# A nanobody against a Pseudoalteromonas peptidase domain

The target is a Peptidase S24/S26A/S26B/S26C domain-containing protein from Pseudoalteromonas: MLDSNFNKADLYLDLPHGVSGLIEKNKNATFYGIASGRSMEGVGIFDGDLLMIDRSLSVEPGDVIVAVLNGQYVCKIADLKNNLLLSASDEYGPYKLKEGDEFTLEGVVSSSVRMHRGNIKDTI

The starting binder is a nanobody (VHH): QVQLVETGGGLVQAGGSLRLSCAASGNTSRIYYMGWYRQAPGKQRELVAAINRGGNAVYADSVQGRFTISRDNAKNAVYLQMNSLTPEDTAVYFCNAYAPSTGSRLGLEEYWGQGTQVTVSS

Predicted complex (target, then binder):
């Protein structure tokens, strides 16, 4: 049965402020990082992706966050009410935050960008 | 859309054991985490245990050494073996899962079962 909701005009979107207008909505509260490693592949974040980190967003269970844990930047899935940091990979288990851990939330990852030609690090 | 159904609750004497089961159905291909939470009357819901697809688990301090979480990925099921039960373990136990979002939201979506009552008598 034909789905009647599709039309040709939806394929050619006009972006009057370019891609940056879509993804940089809170410039004063946004910063950028480069993803490293494989622990977040299950949510579509791969090594080398550009991450938009928005400090103005409240963390909800299941959000992807960037934080500093014991002096190291991490990108994890948050369940902070339960002091849990999760990964989207079979190889990396849940991490329970403990007394003595130094944990600083940097923000919620609101979007990511992957270049399929070239390398973001080489471009910037 | 993931539906979770818990079974195995009931009444047990202190020192006894119970095994809880939770079966997931619906769009279950990518359930990354399953877990158990509990809520006693007048208290907030708290983590009991969580486990990823690879079998890596964490436990609340209050149940460490007495409870064991396990999962069967082929059946999309998670289990909680509860040994050495005490009246303080009395609560409604909820199954929980994290799976990929169905919307445009980045990250995982949280799903809950309806809960099963565990009552430990002295």
């Amino acid at each position: 049965m034909l789905d009647s909701n599709f039309n040709k005009a939806d394929l050619y979107l006009d972006l009057p402020h370019g891609v940056s207008g879509l993804i940089e909505k809170n410039k004063n509260a946004t910063f950028y990082g480069i993803a490293s490693g494989r622990s977040m592949e299950g949510v579509g974040i791969f090594d080398g992706d550009l991450l938009m980190i928005d400090r103005s967003l409240s963390v909800e269970p299941g959000d992807v966050i960037v934080a500093v844990l014991n002096g190291q930047y991490v990108c994890k899935i948050a369940d902070l009410k339960n002091n849990l940091l999760l990964s989207a990979s079979d190889e990396y288990g849940p991490y329970k935050l403990k007394e003595g851990d130094e944990f600083t939330l940097e923000g919620v990852v609101s979007s990511s960008v992957r270049m399929h030609r070239g390398n973001i690090k080489d471009t910037i | 859309q993931v539906q979770l159904v818990e079974t195995g609750g009931g009444l047990v004497q202190a020192g006894g054991s119970l095994r809880l089961s939770c079966a997931a159905s619906g769009n279950t291909s990518r359930i990354y985490y399953m877990g158990w939470y509990r809520q006693a009357p007048g208290k907030q819901r708290e983590l009991v245990a969580a486990i990823n697809r690879g079998g890596n688990a964490v436990y609340a301090d209050s149940v460490q050494g007495r409870f064991t979480i396990s999962r069967d990925n082929a059946k999309n099921a998670v289990y909680l073996q509860m040994n050495s039960l005490t009246p303080e373990d009395t609560a409604v136990y909820f199954c929980n899962a994290y799976a990929p979002s169905t919307g445009s939201r980045l990250g995982l979506e949280e799903y809950w079962g309806q809960g099963t009552q565990v009552t430990v008598s002295s």

The site combines target strand residues, including Gly62, Ile77, Asp79, Leu84 and Leu86, with loops carrying Gly42, Val43 and Ser87 through Lys96. The nanobody meets it with all three CDR loops and some framework residues. Numbering is sequential along each chain and follows no antibody scheme.

All structures and binding effects described here are computed predictions, not measurements. Each candidate mutates the reference, the best design so far, and is compared with it. Mutations come in groups, so their individual contributions can only be inferred.

## CDR3 and its neighbors over the target strands

Tyr32Gln/Leu108Tyr ranks higher than the starting design and becomes the reference. Binder Tyr108 keeps the leucine's packing on target Val43 and Ile77 and its backbone hydrogen bond with Gly62. The longer side chain also reaches target Leu86 and Ala88 and hydrogen-bonds to the Ser87 backbone. Binder Gln32 trades packing on target Gly42 and Ala88 for contact with Ser89 and a hydrogen bond to Asp90. Either change could help.

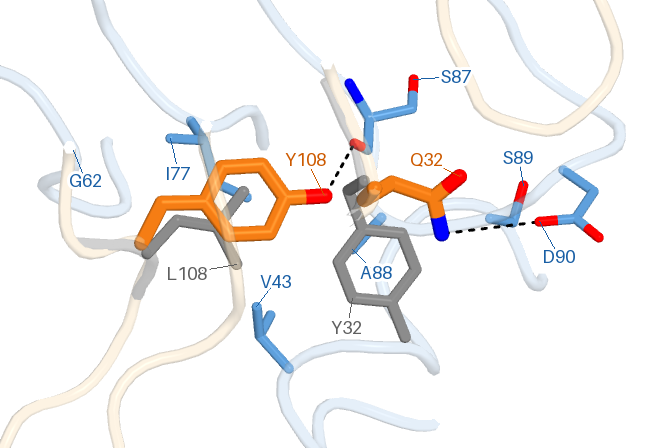
Leu108Tyr and Tyr32Gln near target Val43, Ile77, Ser87 and Asp90, with old side chains gray, new ones orange and target residues blue. Each close-up shows one of several predicted models, with close polar atoms joined by dashes; the text counts only contacts that most of the models share.

With Arg53Ser/Tyr108Val, predicted affinity decreases sharply. Binder Ser53 still hydrogen-bonds to target Asp90 but cannot replace the arginine's salt bridge. The short Val108 stays against target Gly62 and Ile77 while losing Val43 and Leu86 through Ala88. Binder Gln32 also loses its contacts, so the cost may be spread widely.

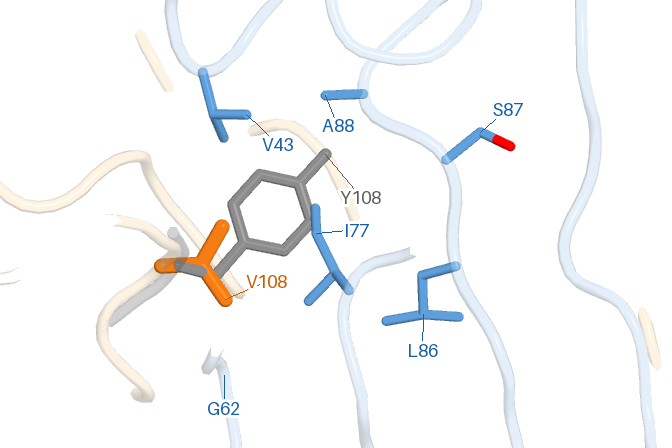
Tyr108Val beside target Val43, Gly62, Ile77 and Leu86.

Tyr59Arg/Leu106Phe ranks about level with the reference, which stays. Binder position 59 only grazes target Lys96 with either side chain. Binder Phe106 covers the same greasy patch as the leucine, target Val43, Ile45, Val64 and Val109, so its ring apparently adds little.

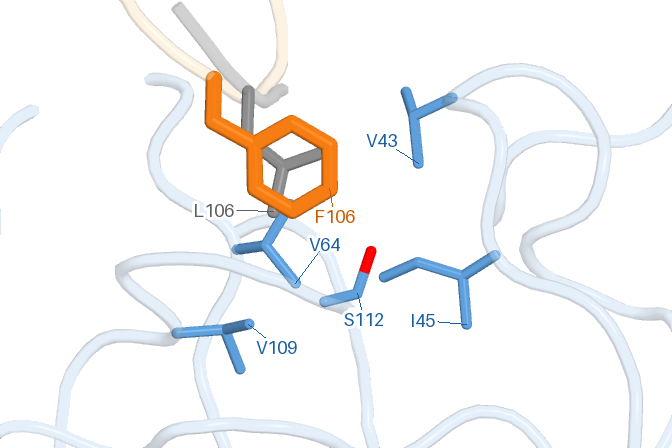
Leu106Phe with target Val43, Ile45, Val64 and Val109.

Arg105His/Tyr108Pro also leaves predicted affinity essentially unchanged and is not kept. Binder Arg105 gives up its salt bridge to target Asp63, the Tyr108 contacts vanish, and neither replacement touches the target steadily. Small gains elsewhere, such as binder Pro100 on target Ile77, do not readily explain the tie. It warns against treating either original residue as indispensable.

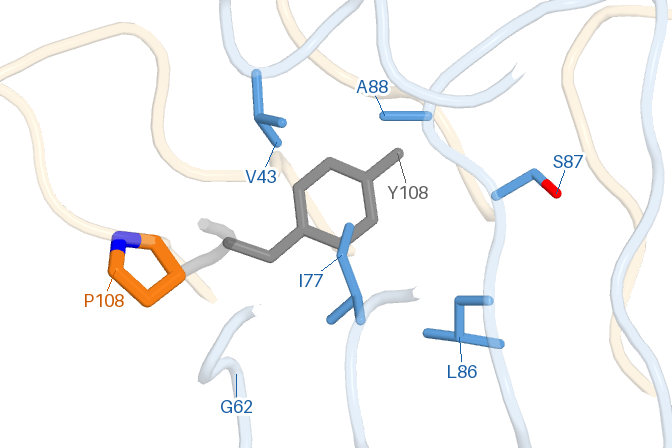
Tyr108Pro near target Val43, Gly62, Ile77 and Leu86.

Tyr33Asn/Leu106Gly comes out ahead in the prediction and is the new reference. Binder Asn33 retains target Leu86 but loses the tyrosine's contacts with Pro94 and the Ser87 backbone, while Gly106 leaves the greasy patch altogether. Meanwhile, binder Asn52 gains packing on target Gly93 and Pro94. Removing bulk may let CDR2 settle closer, although the contacts explain the gain only partly.

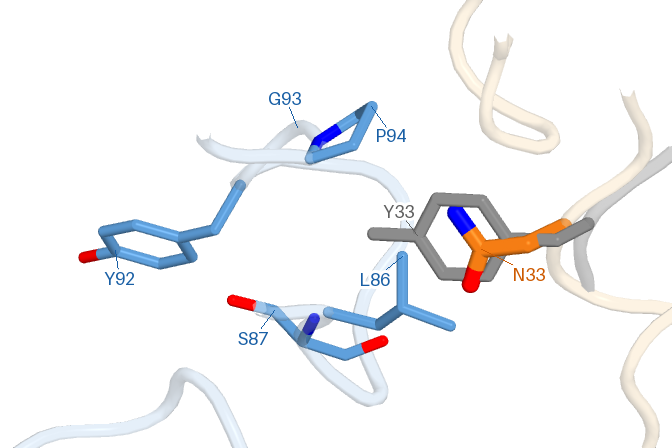
Tyr33Asn beside target Leu86, Ser87 and Pro94.

## Around target Asp79 and Gly62

Tyr98Asp/Glu110Ile ranks lower. Binder Ile110 removes a negative charge near target Asp79 and packs on Pro61, Gly62 and Asp79, which looks favorable. However, binder Asp98 loses the tyrosine's hydrogen bond to that aspartate and nearly all its packing on target Leu86. A short acid probably suits this partly acidic, partly hydrophobic spot poorly.

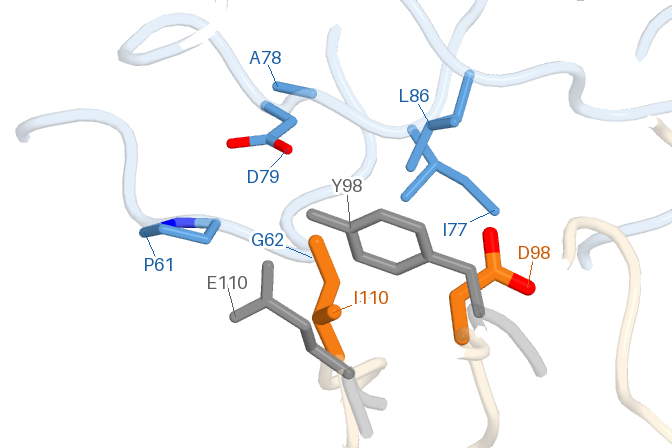
Tyr98Asp and Glu110Ile around target Pro61, Gly62, Asp79 and Leu86.

Pro100Ser/Gly107Met falls far behind in the prediction. Binder position 100 makes little contact before or after. Met107 packs on target Val43, where the glycine only brushed the surface, but binder Gln32 loses target Ser89 and Asp90, and binder Arg105 loses its salt bridge. Replacing a rigid proline and a flexible glycine together may reshape CDR3.

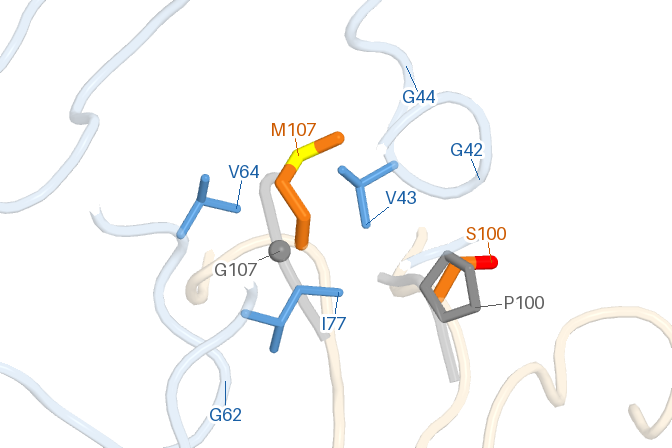
Gly107Met and Pro100Ser near target Gly42, Val43, Gly62 and Ile77.

For Gln32His/Tyr98Lys/Tyr108Phe, predicted affinity decreases. Binder Lys98 makes a salt bridge to target Asp79 and still packs on Leu86, a reasonable chemical match. But His32 exchanges the glutamine's hydrogen bonds to target Ser89 and Asp90 for packing on Ala88. Binder Phe108, lacking a hydroxyl, loses the bond to target Ser87 and shifts toward Pro61 and Asp79. These polar losses may outweigh the new charge pair.

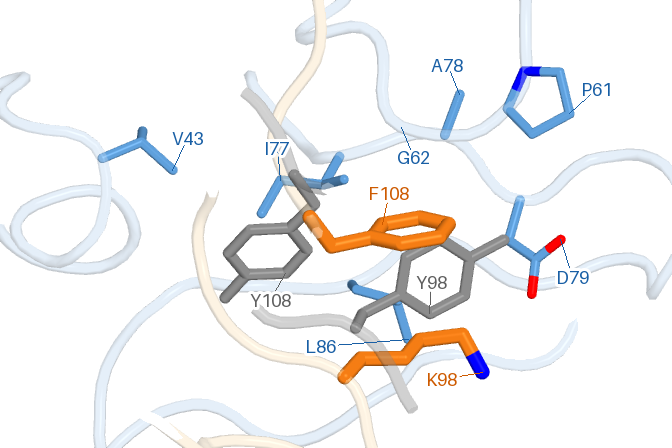
Tyr108Phe and Tyr98Lys with target Pro61, Ile77, Asp79 and Leu86.

Ala50Met/Tyr108Asn ranks below the reference. Binder Met50 packs on target Leu84 and Pro94, which the alanine scarcely reaches. Binder Asn108 hydrogen-bonds to the target Gly62 backbone but gives up the tyrosine's hydrophobic packing. That loss could matter, though the earlier tie with proline shows that packing here cannot be the whole explanation.

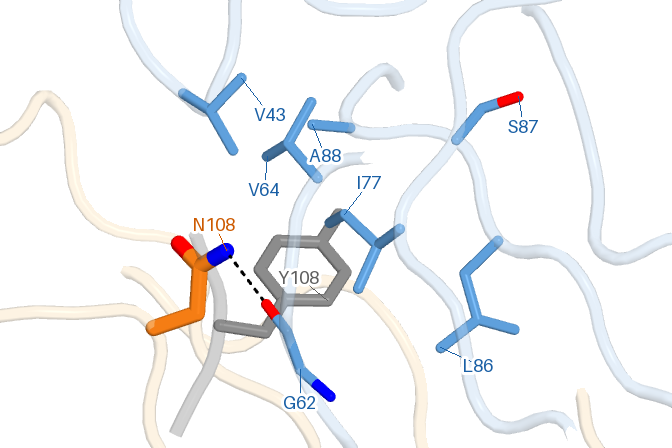
Tyr108Asn near target Val43, Gly62, Ile77 and Leu86.

## CDR2 at the Asp90 loop, and CDR3 alongside

Ile51Thr/Asn52Met ranks far lower, and the prediction cannot place this binder with confidence. In the reference, binder Ile51 hardly meets the target, whereas Asn52 hydrogen-bonds to the backbone of target Ser89, Asp90 and Tyr92. Methionine cannot reproduce that network, making it the likelier cause, but there are no reliable new contacts to inspect.

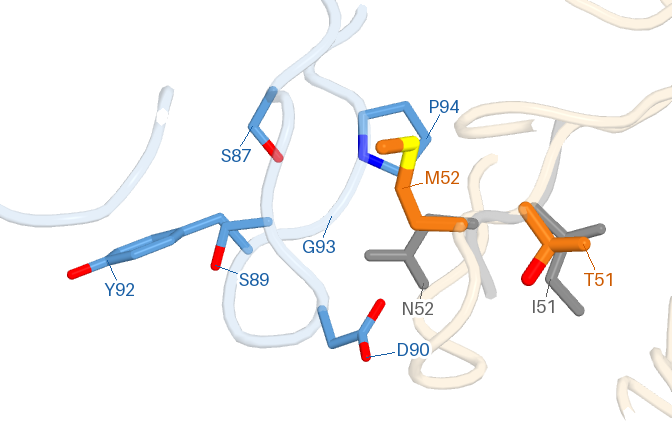
Asn52Met and Ile51Thr by target Ser89, Asp90, Tyr92 and Pro94.

Gly54Ser/Tyr98Phe brings a large decrease in predicted affinity. Binder Ser54 gains packing and a hydrogen bond at target Asp90, yet nearby Asn52 loses its bond to target Ser89. Binder Phe98 still packs on target Asp79 and Leu86 but has no hydroxyl to offer the acid. A poorly partnered carboxylate, a disturbed CDR2 turn or both may be responsible.

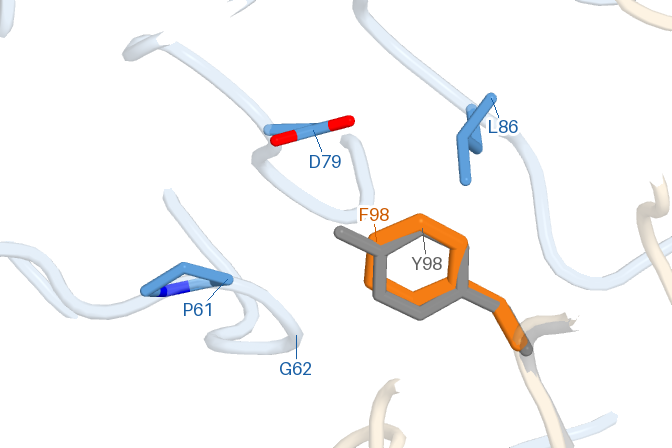
Tyr98Phe against target Pro61, Gly62, Asp79 and Leu86.

Gly107Asn/Tyr108Trp comes out well behind in the prediction. Binder Asn107 finds no stable partner. Trp108 keeps target Val43, Ile77 and Ala88 but loses Leu86 and the hydrogen bonds to Gly62 and Ser87. The larger ring may fit badly, or the loop may need backbone angles that glycine adopts most easily.

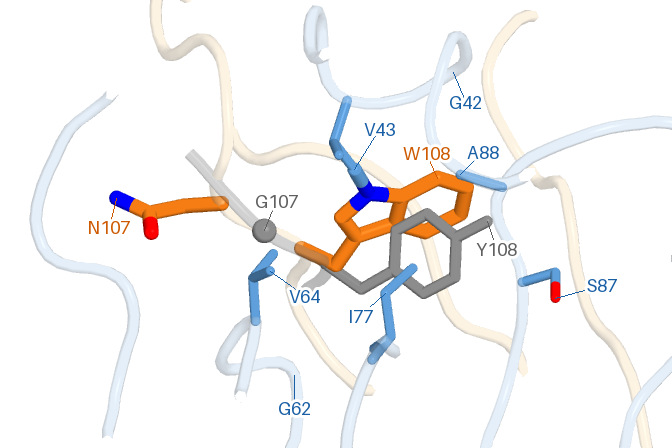
Tyr108Trp and Gly107Asn near target Val43, Gly62, Ile77 and Ala88.

Arg53Asn/Tyr98Leu ranks much lower. Binder Asn53 touches and hydrogen-bonds to target Asp90 without the arginine's charge, while Leu98 loses target Asp79 and only skims Leu86. Both aspartates thus lose their original partners, which plausibly accounts for the drop.

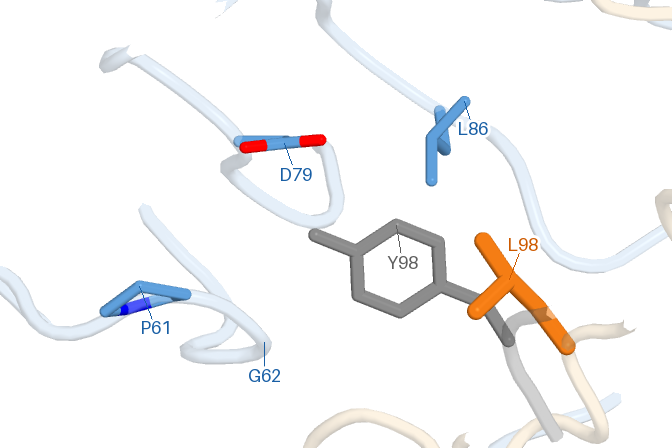
Tyr98Leu near target Pro61, Gly62, Asp79 and Leu86.

## CDR3 beside target Gly42 and Val43

Predicted affinity decreases steeply with Arg105Tyr/Gly107Val. Binder Tyr105 swaps the salt bridge to target Asp63 for packing on Val43 and Gly44, and Val107 makes no lasting contact. Binder Tyr108 loses its backbone bond with target Gly62 and its packing on Leu86. Since Arg105 is replaced without net cost in an earlier candidate, suspicion falls on losing the glycine.

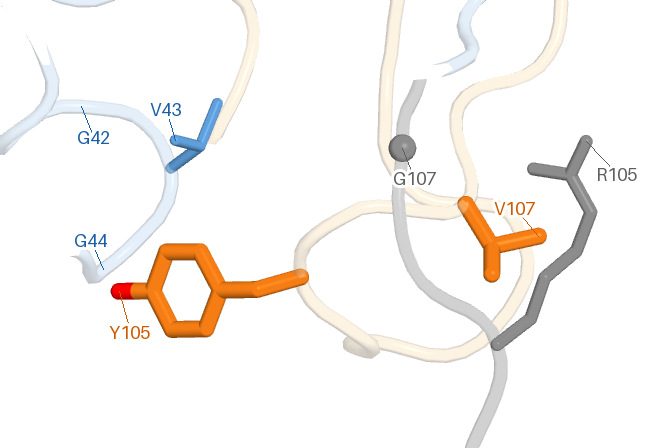
Arg105Tyr and Gly107Val near target Gly42, Val43 and Gly44, with the old binder laid onto the new pose.

Ala50Thr/Tyr98Lys/Pro100Leu ranks higher and takes over as the reference. Binder Thr50 fills the space against target Leu84 and Pro94. Lys98 again replaces a hydrogen bond to target Asp79 with a salt bridge while packing on Leu86. Binder Leu100 rests on target Gly42, Val43 and Ala88, beyond the proline's glancing contact. Lysine at 98 and added bulk at 50 also appear in lower-ranked candidates, so the combination seems to matter; here Gln32 and Tyr108 are retained.

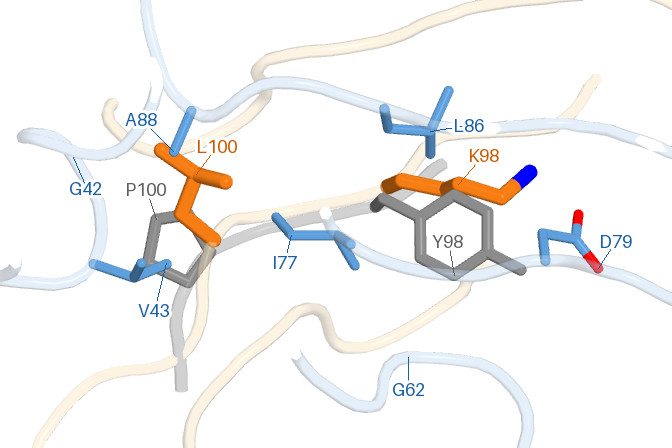
Tyr98Lys and Pro100Leu with target Gly42, Val43, Asp79, Leu86 and Ala88.

Gly54Asp/Leu100Asp comes out behind in the prediction. Binder Asp54 puts a negative charge beside target Asp90, and binder Gln32, Asn52 and Asn56 each lose a hydrogen bond to that loop's backbone. Binder Asp100 keeps target Gly42 and Ala88 but loses Val43. Charge repulsion and an acid on a nonpolar surface are both plausible costs.

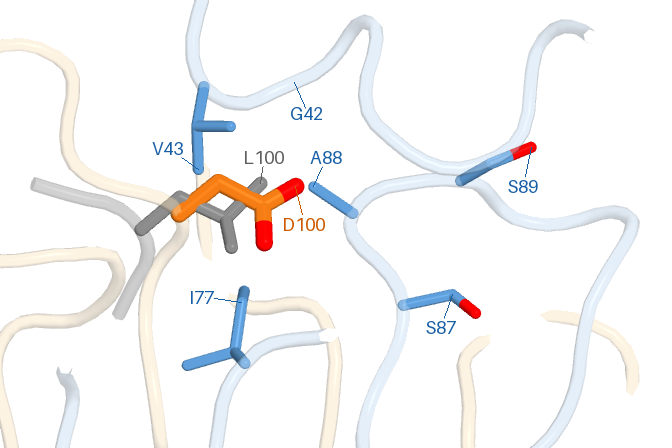
Leu100Asp near target Gly42, Val43 and Ala88.

## The whole interface

The best design carries Tyr32Gln/Tyr33Asn/Ala50Thr/Tyr98Lys/Pro100Leu/Leu106Gly/Leu108Tyr. It ranks far higher than the start, and its interface is predicted with confidence.

Its sequence is: QVQLVETGGGLVQAGGSLRLSCAASGNTSRIQNMGWYRQAPGKQRELVATINRGGNAVYADSVQGRFTISRDNAKNAVYLQMNSLTPEDTAVYFCNAKALSTGSRGGYEEYWGQGTQVTVSS

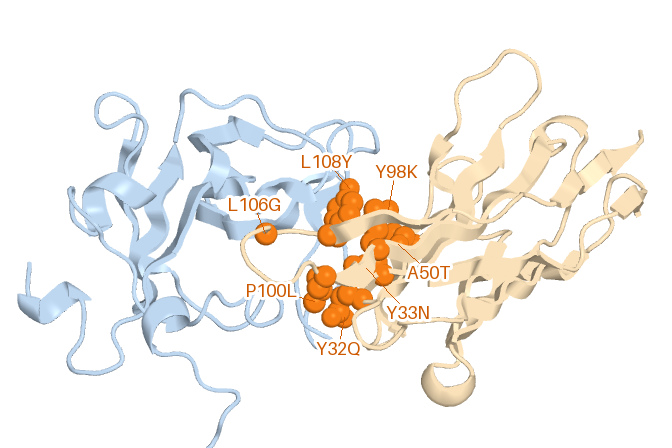
The final complex, with the target pale blue, the binder pale orange and side chains that differ from the start as orange spheres.

The predictions favor polar partners for the target's Ser89 to Tyr92 loop: amides at binder 32, 52 and 56 for hydrogen bonding, and arginine at 53 to pair with Asp90. At binder 98, they favor a long side chain that packs on target Leu86 and ends in a donor for Asp79, either lysine or tyrosine. Binder Asp61 supplies a further salt bridge, to target Lys96.

For packing, the favored set is binder Leu100 on target Gly42, Val43 and Ala88, Thr50 on Leu84 and Pro94, and Tyr108 on Gly62, Ile77 and Leu86. Proline at 108 ties in one pairing, and large side chains at binder 33 and 106 appear dispensable.

The predictions argue against replacing binder Gly54, Gly107 or Asn52, removing the charge at 53, placing a short or wholly nonpolar residue at 98, or adding acids near the target's aspartates. Each of these preferences is inferred from mutations made in combination.